User: The target is phosphoenolpyruvate carboxykinase from unclassified Caudoviricetes.

Target sequence, possibly one domain: MDHCIFTGSTQVHRHHIFYGNKCRSLSERFGFVVPVRYDLHEGGTGSIHGSPNKGLDLQLKQMAQTYFEEHNGNRAMFRELFGKSWL

Starting minibinder: QDLSKDYYAVLVFVNEKGKPRFGTARIESDNSFRFYHNKNPFSFTIIEKEEEGDRIRARAKLKRGDKTREVSAKARKLKNGQLTFIFDLEQ

In silico complex, binder last:
Amino acid sequence: MDHCIFTGSTQVHRHHIFYGNKCRSLSERFGFVVPVRYDLHEGGTGSIHGSPNKGLDLQLKQMAQTYFEEHNGNRAMFRELFGKSWL
Amino acid sequence: QDLSKDYYAVLVFVNEKGKPRFGTARIESDNSFRFYHNKNPFSFTIIEKEEEGDRIRARAKLKRGDKTREVSAKARKLKNGQLTFIFDLEQ
Repeated sequence: MDHCIFTGSTQVHRHHIFYGNKCRSLSERFGFVVPVRYDLHEGGTGSIHGSPNKGLDLQLKQMAQTYFEEHNGNRAMFRELFGKSWL
Repeated sequence: QDLSKDYYAVLVFVNEKGKPRFGTARIESDNSFRFYHNKNPFSFTIIEKEEEGDRIRARAKLKRGDKTREVSAKARKLKNGQLTFIFDLEQ
């Protein structure tokens, strides 16, 4: 888990997939935390924080919600907990 | 290293604690994917699949070096045509 999920780099930060105020603790609780290379996390236009709800950020959110709907609950529960659906 | 050029199939590995362990895969062909797990390169090839709405159940070959084994996987079709695969690693 100490390698970037996109590139395999060891120069990573812990990224909470759902990172709003109340959602960081939910991400931690459900395991929706992934290692991401620093520049993909906060660098520039193509990074997660540089293009919120698009590209890599959207991909991670859809991945985590798919897992949630298979193992933790359903879409209605997800909307109630996380505020919206990305699927 | 422009990740927007690569199609990624998202892979999820469920550990025994019930929490996910996420990964991504690069698409090599229609049914063939390449990814890394714990520094090791893997190839994932779909042998057959059964669709039910937006859900897919698949049998696949998982290759690590010279070792190959069959695995079962579940996938979900996304609106943008990408797949998110979920499968258990037994070893």

All structures and effects on binding here are computed from a model's view of the interface, not measured.

What does the first trial, K63→R on the binder, do?

Model: It is predicted to be tolerated, ranking about level with the start. Position 63 lies on strand 5, where neither lysine nor arginine keeps a steady contact with the target, and the positive charge is conserved. The starting design remains the reference, the best so far.

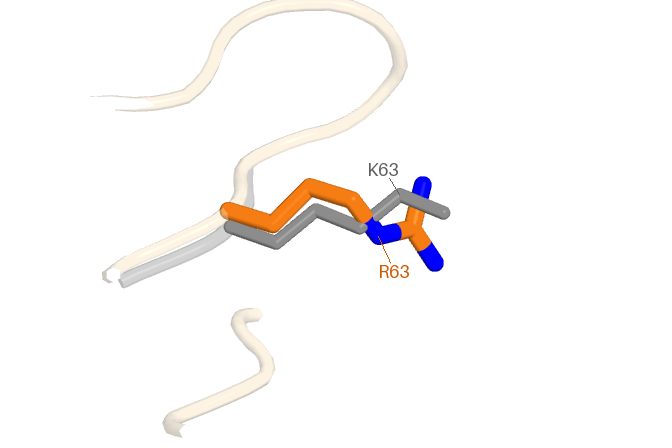
K63→R with the old binder laid onto the new pose, old side chain gray and new one orange; target residues, blue in these close-ups, are too distant to appear. The close-ups each come from a single predicted structure, whose polar contacts are dashed; the text counts only contacts that most of the models share.

User: What about Q1→E/Y8→R/N38→R/K74→E?

Model: This is a poorer predicted binder. On strand 6, binder K74 forms a salt bridge with target E70, and E74 puts a like charge there instead. That is a plausible cause, though the mutations come together. E1 and R38 have no steady contacts, R8 only grazes target Q59, and binder G18 loses its backbone hydrogen bond to target Y67.

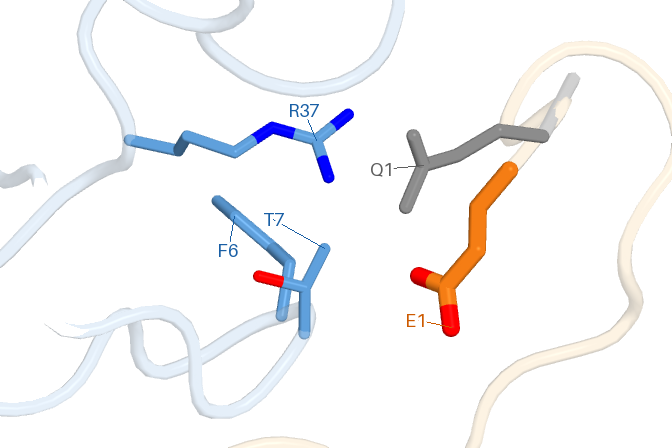
Q1→E with target F6, T7 and R37.

User: And Q1→E alone?

Model: Predicted binding is about unchanged, and the reference stays. The terminal glutamine only brushes target T7 and R37, so glutamate gives up little. The G18 hydrogen bond disappears here too, which suggests that neither its loss nor E1 is enough to explain the previous trial.

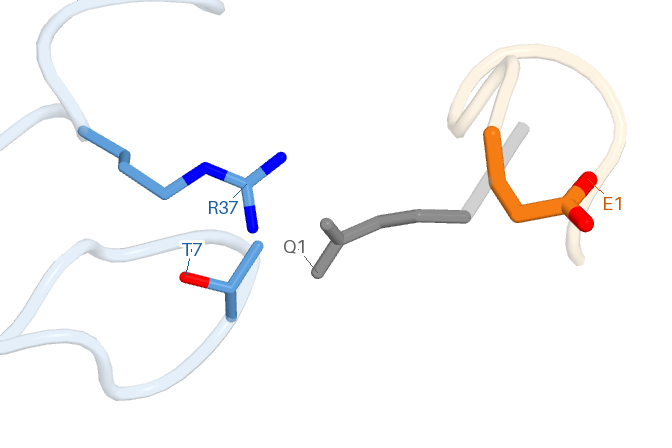
Q1→E with target T7 and R37.

User: How does Q1→Y compare?

Model: The model finds it about as likely to bind as the reference, which stands. Tyrosine packs against target T7, L40 and L56, but binder L3 loses its contact with L40. The ring may simply trade one hydrophobic contact for another.

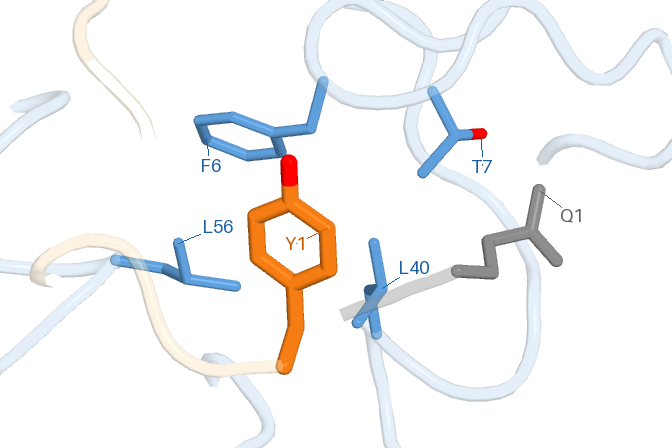
Q1→Y with target F6, T7, L40 and L56, the old binder laid onto the new pose.

User: What happens with V14→I/K19→R/L78→H/I86→M?

Model: The combination is expected to be a stronger binder and becomes the reference. On strand 2, binder K19 rests against target G31, whereas R19 hydrogen-bonds to the backbone of target E28 and R29. Arginine's guanidinium group suits the carbonyls exposed near the end of a helix.

On strand 6, H78 keeps leucine's contact with target Q62 and adds L87. M86 covers target T66 and E70 as isoleucine does, and I14 has no steady contact in this pose. Positions 19 and 78 are attractive explanations, but neither is isolated.

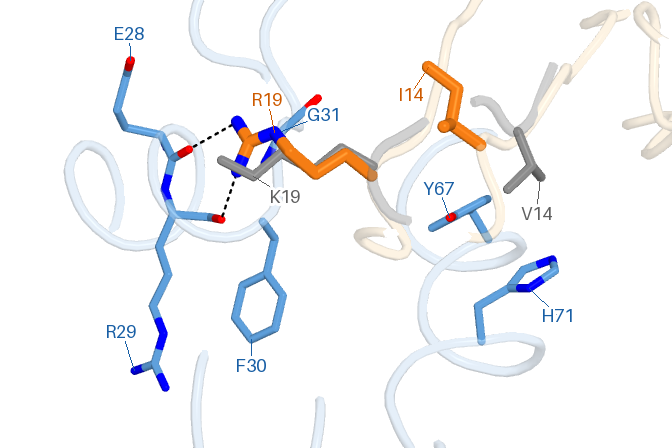
K19→R and V14→I with target E28, R29, F30, G31, Y67 and H71.

User: What does N80→S do?

Model: It is predicted to be damaging. In its loop, binder N80 lightly touches target L58 and Q62, and the shorter serine has no steady contact. So faint a loss does not really explain the result.

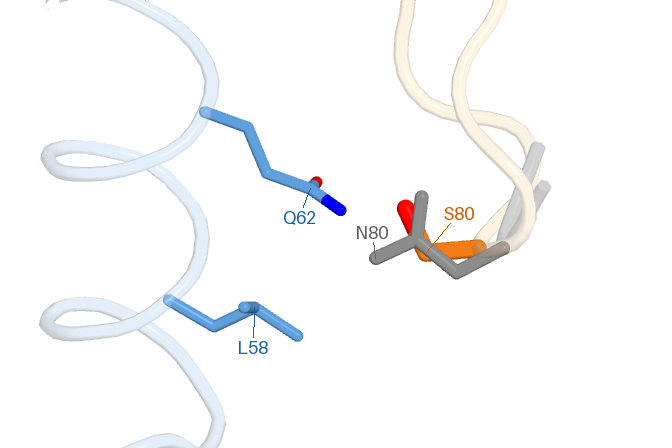
N80→S with target L58 and Q62.

User: And F13→M/F22→V/H78→Q/T84→Q?

Model: This variant is far less likely to bind, by the model, which cannot place it confidently. In the reference, binder F22 on strand 2 sits among target I17, F32, V34, M63, A64 and Y67, a hydrophobic pocket that valine would probably underfill. However, F13 also packs against target Y67 and H71, H78 against Q62 and L87, and T84 against M63 and T66, so the blame cannot be assigned.

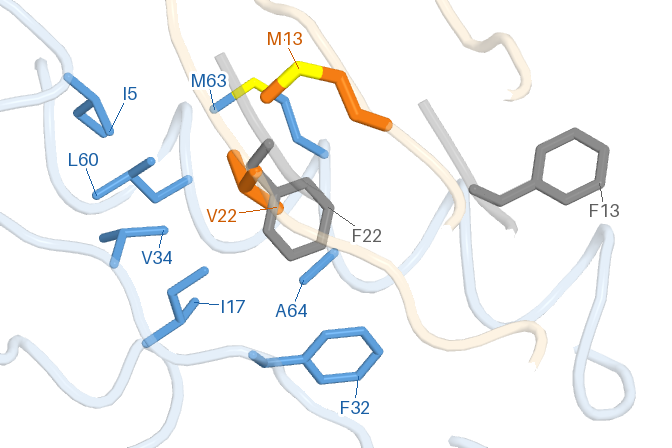
F22→V and F13→M with target I5, I17, F32, V34, L60, M63 and A64.

User: What about T84→L?

Model: Leucine is predicted to destabilize the complex. It meets the same target residues from strand 7 as threonine does, M63 and T66, but the surroundings shift. Binder R76 settles against T66 and loses its salt bridge to target E69, while binder T24 leaves target F6. The extra bulk may disturb how the sheet lies on the target helix.

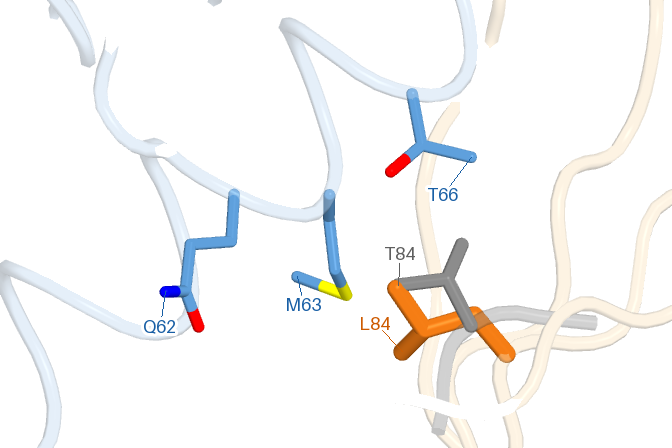
T84→L with target Q62, M63 and T66.

User: How does G18→V fare?

Model: It is expected to be a much weaker binder. The backbone hydrogen bond from this strand 2 position moves from target Y67 to N72. Farther away, binder L3, T24 and H78 lose their contacts with target L40, F6 and Q62, respectively. Glycine may allow a backbone shape or close approach that branched valine cannot match.

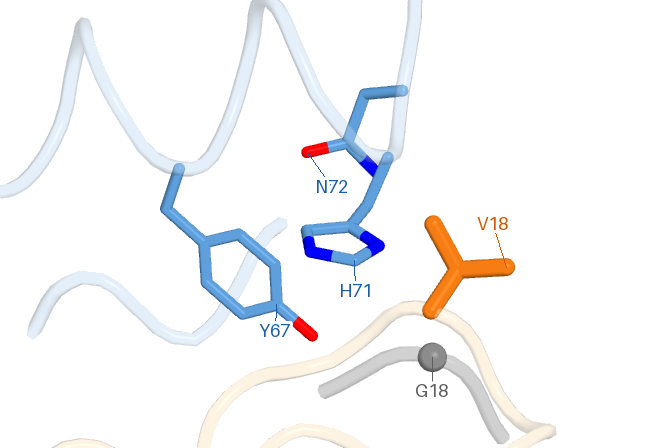
G18→V with target Y67, H71 and N72.

User: What comes of Y7→S/L11→H/G23→R/H78→L?

Model: The set is predicted to be severely damaging, and no reliable pose emerges. In the reference, binder Y7 lies against target F6 and makes a backbone hydrogen bond to Q59, L11 touches Y67, G23 skims I5 and M63, and H78 meets Q62 and L87. Removing a ring and bringing polar bulk near hydrophobic surface could both hurt, but these effects are not separated.

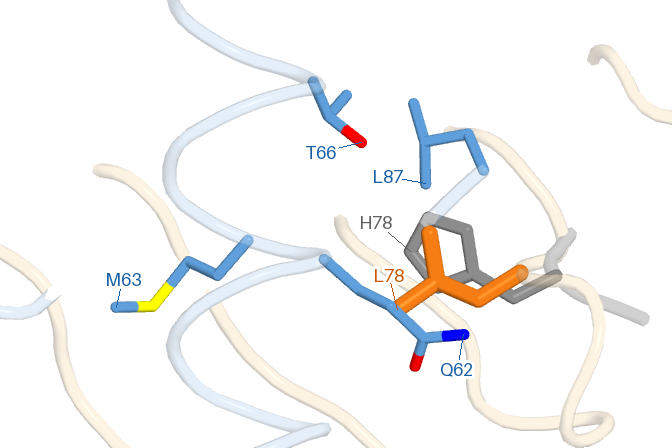
H78→L with target Q62, M63, T66 and L87, the variant laid onto the earlier design's pose.

User: And L11→A?

Model: Alanine is predicted to be tolerated, without displacing the reference. It still touches target Y67 from strand 1, so leucine's extra carbons appear dispensable. That does not tell us whether the histidine in the previous trial is acceptable.

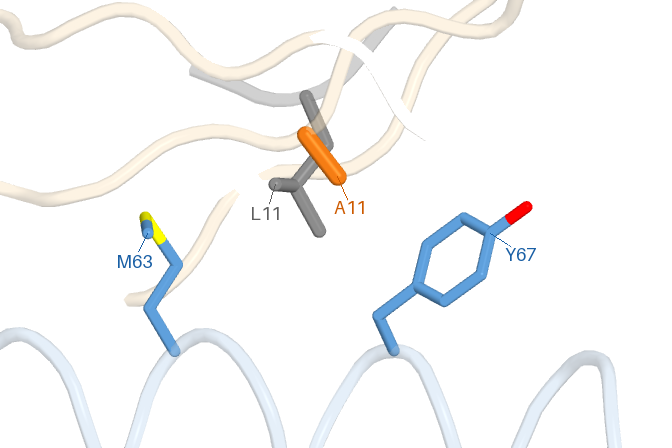
L11→A with target M63 and Y67.

User: What is the effect of T24→I?

Model: It gives a poorer predicted binder. On strand 2, binder T24 packs against target I5 and F6 and hydrogen-bonds to the I5 backbone. Isoleucine keeps the packing and extends it to target Q59, L60 and M63, but has no hydroxyl for that bond. The wider hydrophobic contact apparently fails to repay a well-placed polar one.

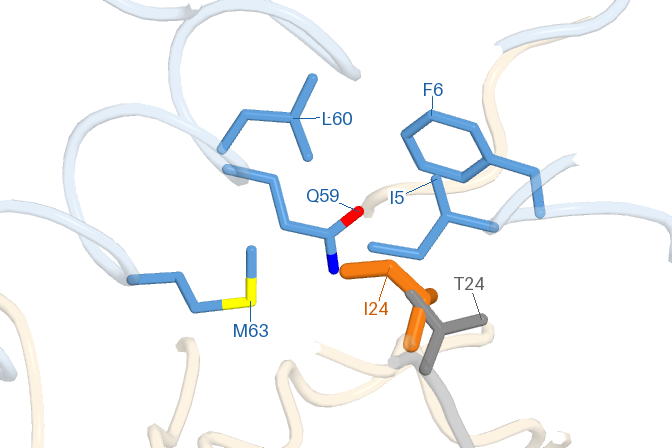
T24→I with target I5, F6, Q59, L60 and M63.

User: What about P20→S?

Model: By the model, binding becomes far less likely, and the pose is uncertain. Binder P20 on strand 2 nestles against target G31, F32 and Y67. Proline offers those aromatic rings a nonpolar surface while restraining its own backbone. Serine is polar and more flexible, so it probably gives up both benefits.

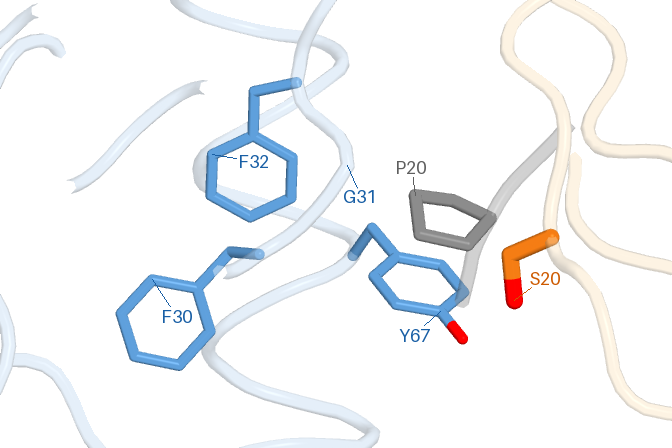
P20→S with target F30, G31, F32 and Y67, the variant laid onto the earlier design's pose.

User: How does V10→F turn out?

Model: It is predicted to stabilize the complex and is carried forward as the new reference. Binder V10 on strand 1 has no steady contact in the outgoing reference, while phenylalanine reaches target F6, Q59 and M63. Nearby, binder Y8 gains packing on target F6 and a hydrogen bond to Q59, although T24 loses its F6 contact. The ring seems to fill a largely hydrophobic space that valine leaves open.

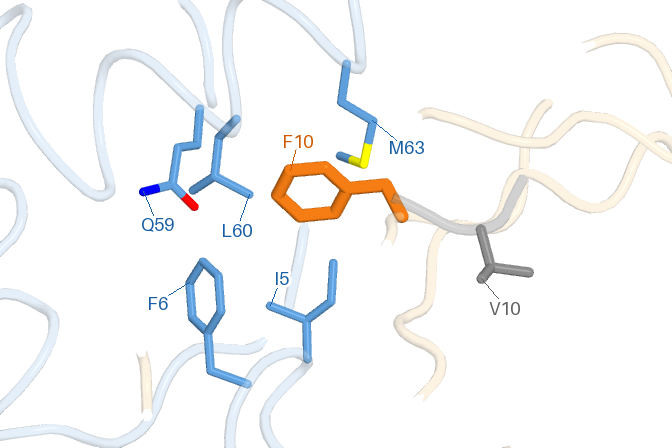
V10→F with target I5, F6, Q59, L60 and M63.

User: And F22→W?

Model: Tryptophan makes a much poorer predicted binder. It retains phenylalanine's contacts with target F32, V34, M63 and A64 and adds a hydrogen bond to the G31 backbone. Across the interface, though, binder R76 loses its salt bridge to target E70. The local contacts do not explain so large a drop; perhaps the bigger ring fits only by shifting the binder.

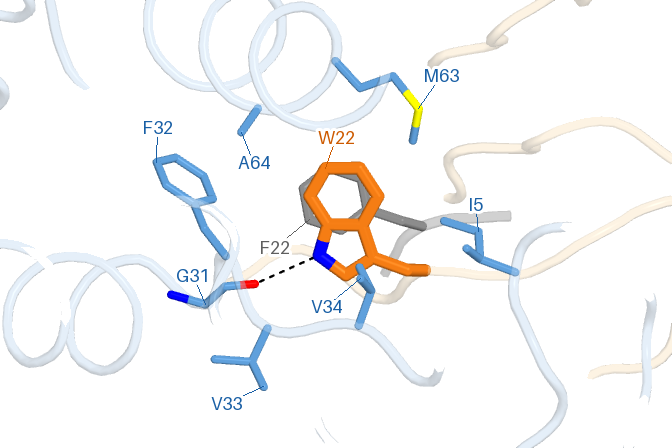
F22→W with target I5, G31, F32, V33, V34, M63 and A64.

User: What does K79→P do?

Model: This mutation is predicted to be advantageous and joins the reference. Binder K79, in the loop between strands 6 and 7, hardly reaches target L87, whereas proline packs against it. A compact nonpolar ring suits leucine, and it may also steady the loop beside H78.

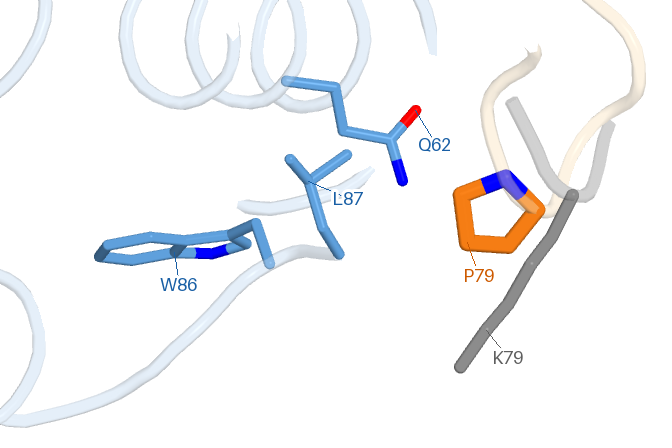
K79→P with target Q62, W86 and L87.

User: What about K5→R/Y8→F/H78→E/N80→R?

Model: Together they are expected to give a far weaker binder. Binder F8 still packs against target F6 but lacks tyrosine's hydroxyl and its hydrogen bond to Q59. E78 keeps histidine's contact with target Q62 and its hydrogen bond to T66, but loses L87. Position 5 only grazes target Q59 either way, and R80 gives up asparagine's faint contacts. Binder Q82 also stops packing on Q59. Losses around Q59 and L87 may add up, though no mutation is tested alone.

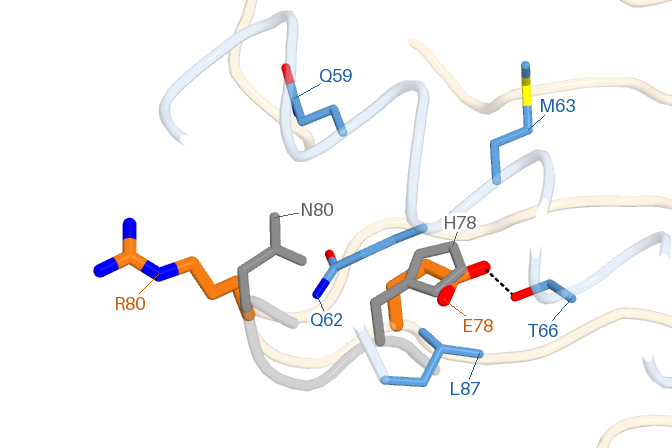
H78→E and N80→R with target Q59, Q62, M63, T66 and L87.

User: And R76→P?

Model: Proline here is predicted to destabilize the complex greatly. Binder R76 forms salt bridges with target E69 and E70, despite lying near the positive target R75. P76 keeps only the packing on target T66, and binder F10 loses touch with target I5. Besides removing the charge, proline lacks the backbone NH used in strand pairing, so it may distort strand 6.

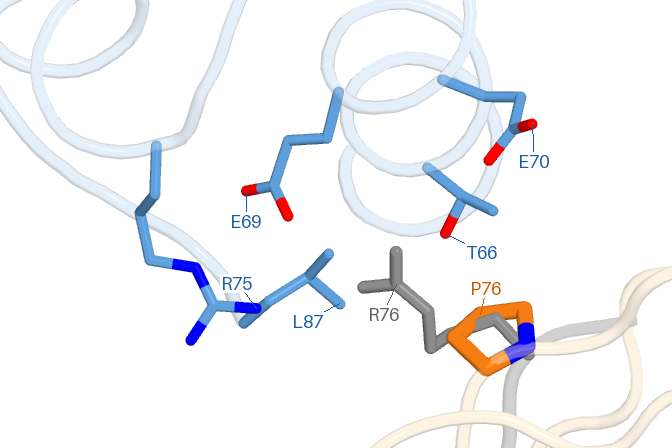
R76→P with target T66, E69, E70, R75 and L87.

User: What happens with L3→H/R19→H/K74→A/Q82→D?

Model: The variant is much less likely to bind, by the model. Binder H3 loses leucine's hydrophobic contacts with target F6, L40 and L56. H19 lies against target G31 without arginine's bonds to the E28 and R29 backbone, and A74 cannot pair with target E70. D82 still hydrogen-bonds to target Q59 but no longer packs on it. Binder Y8 also loses target F6 and Q59, and F10 loses I5. Several anchors go at once, so their shares are unknown.

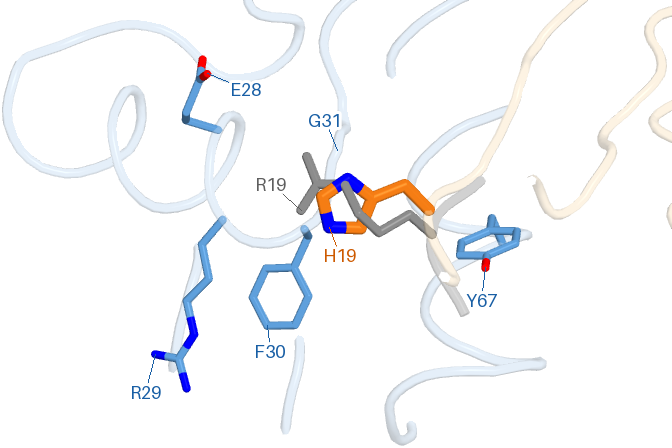
R19→H with target E28, R29, F30, G31 and Y67.

User: Which design is best overall?

Model: The one carrying V10→F/V14→I/K19→R/L78→H/K79→P/I86→M. It is a far better predicted binder than the start, with a confidently modelled interface.

Final sequence: QDLSKDYYAFLVFINEKGRPRFGTARIESDNSFRFYHNKNPFSFTIIEKEEEGDRIRARAKLKRGDKTREVSAKARKHPNGQLTFMFDLEQ

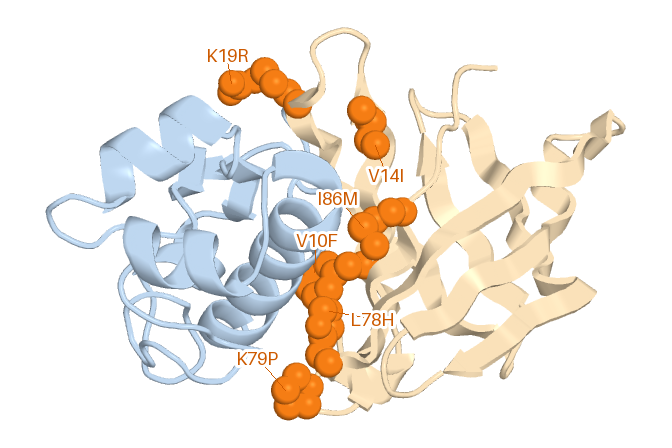
The whole final complex, with the target pale blue, the binder pale orange and the side chains that differ from the start as orange spheres.

User: What does this target want from a binder?

Model: The predictions favor a sheet with a well-fitted hydrophobic center. Binder F10 covers target I5, F6, L60 and M63, F22 fills the pocket of F32, V34, M63 and A64, and P20 sits against F32 and Y67. In the final pose, binder V12 and I14 add contact with Y67, L3 covers F6, L40 and L56, and P79 meets L87.

Around that center, they favor glycine at 18, a modest side chain like threonine at 84, the T24 hydroxyl toward the target I5 backbone, and R76 opposite target E69 and E70. Support is less direct for K74 pairing with target E70, R19 bonding to the E28 and R29 backbone, Y8 and Q82 bonding to Q59, and H78 and M86 lying near T66, since these are changed only in groups.

The predictions disfavor extra bulk at binder positions 18, 22 and 84, serine at 20 or 80, isoleucine at 24, proline at 76 and probably a negative charge facing target E70. Positions 1, 11 and 63 tolerate the single mutations tried. More contact alone is not enough: the modelled gains come where a side chain reaches unused surface while the main anchors stay in place.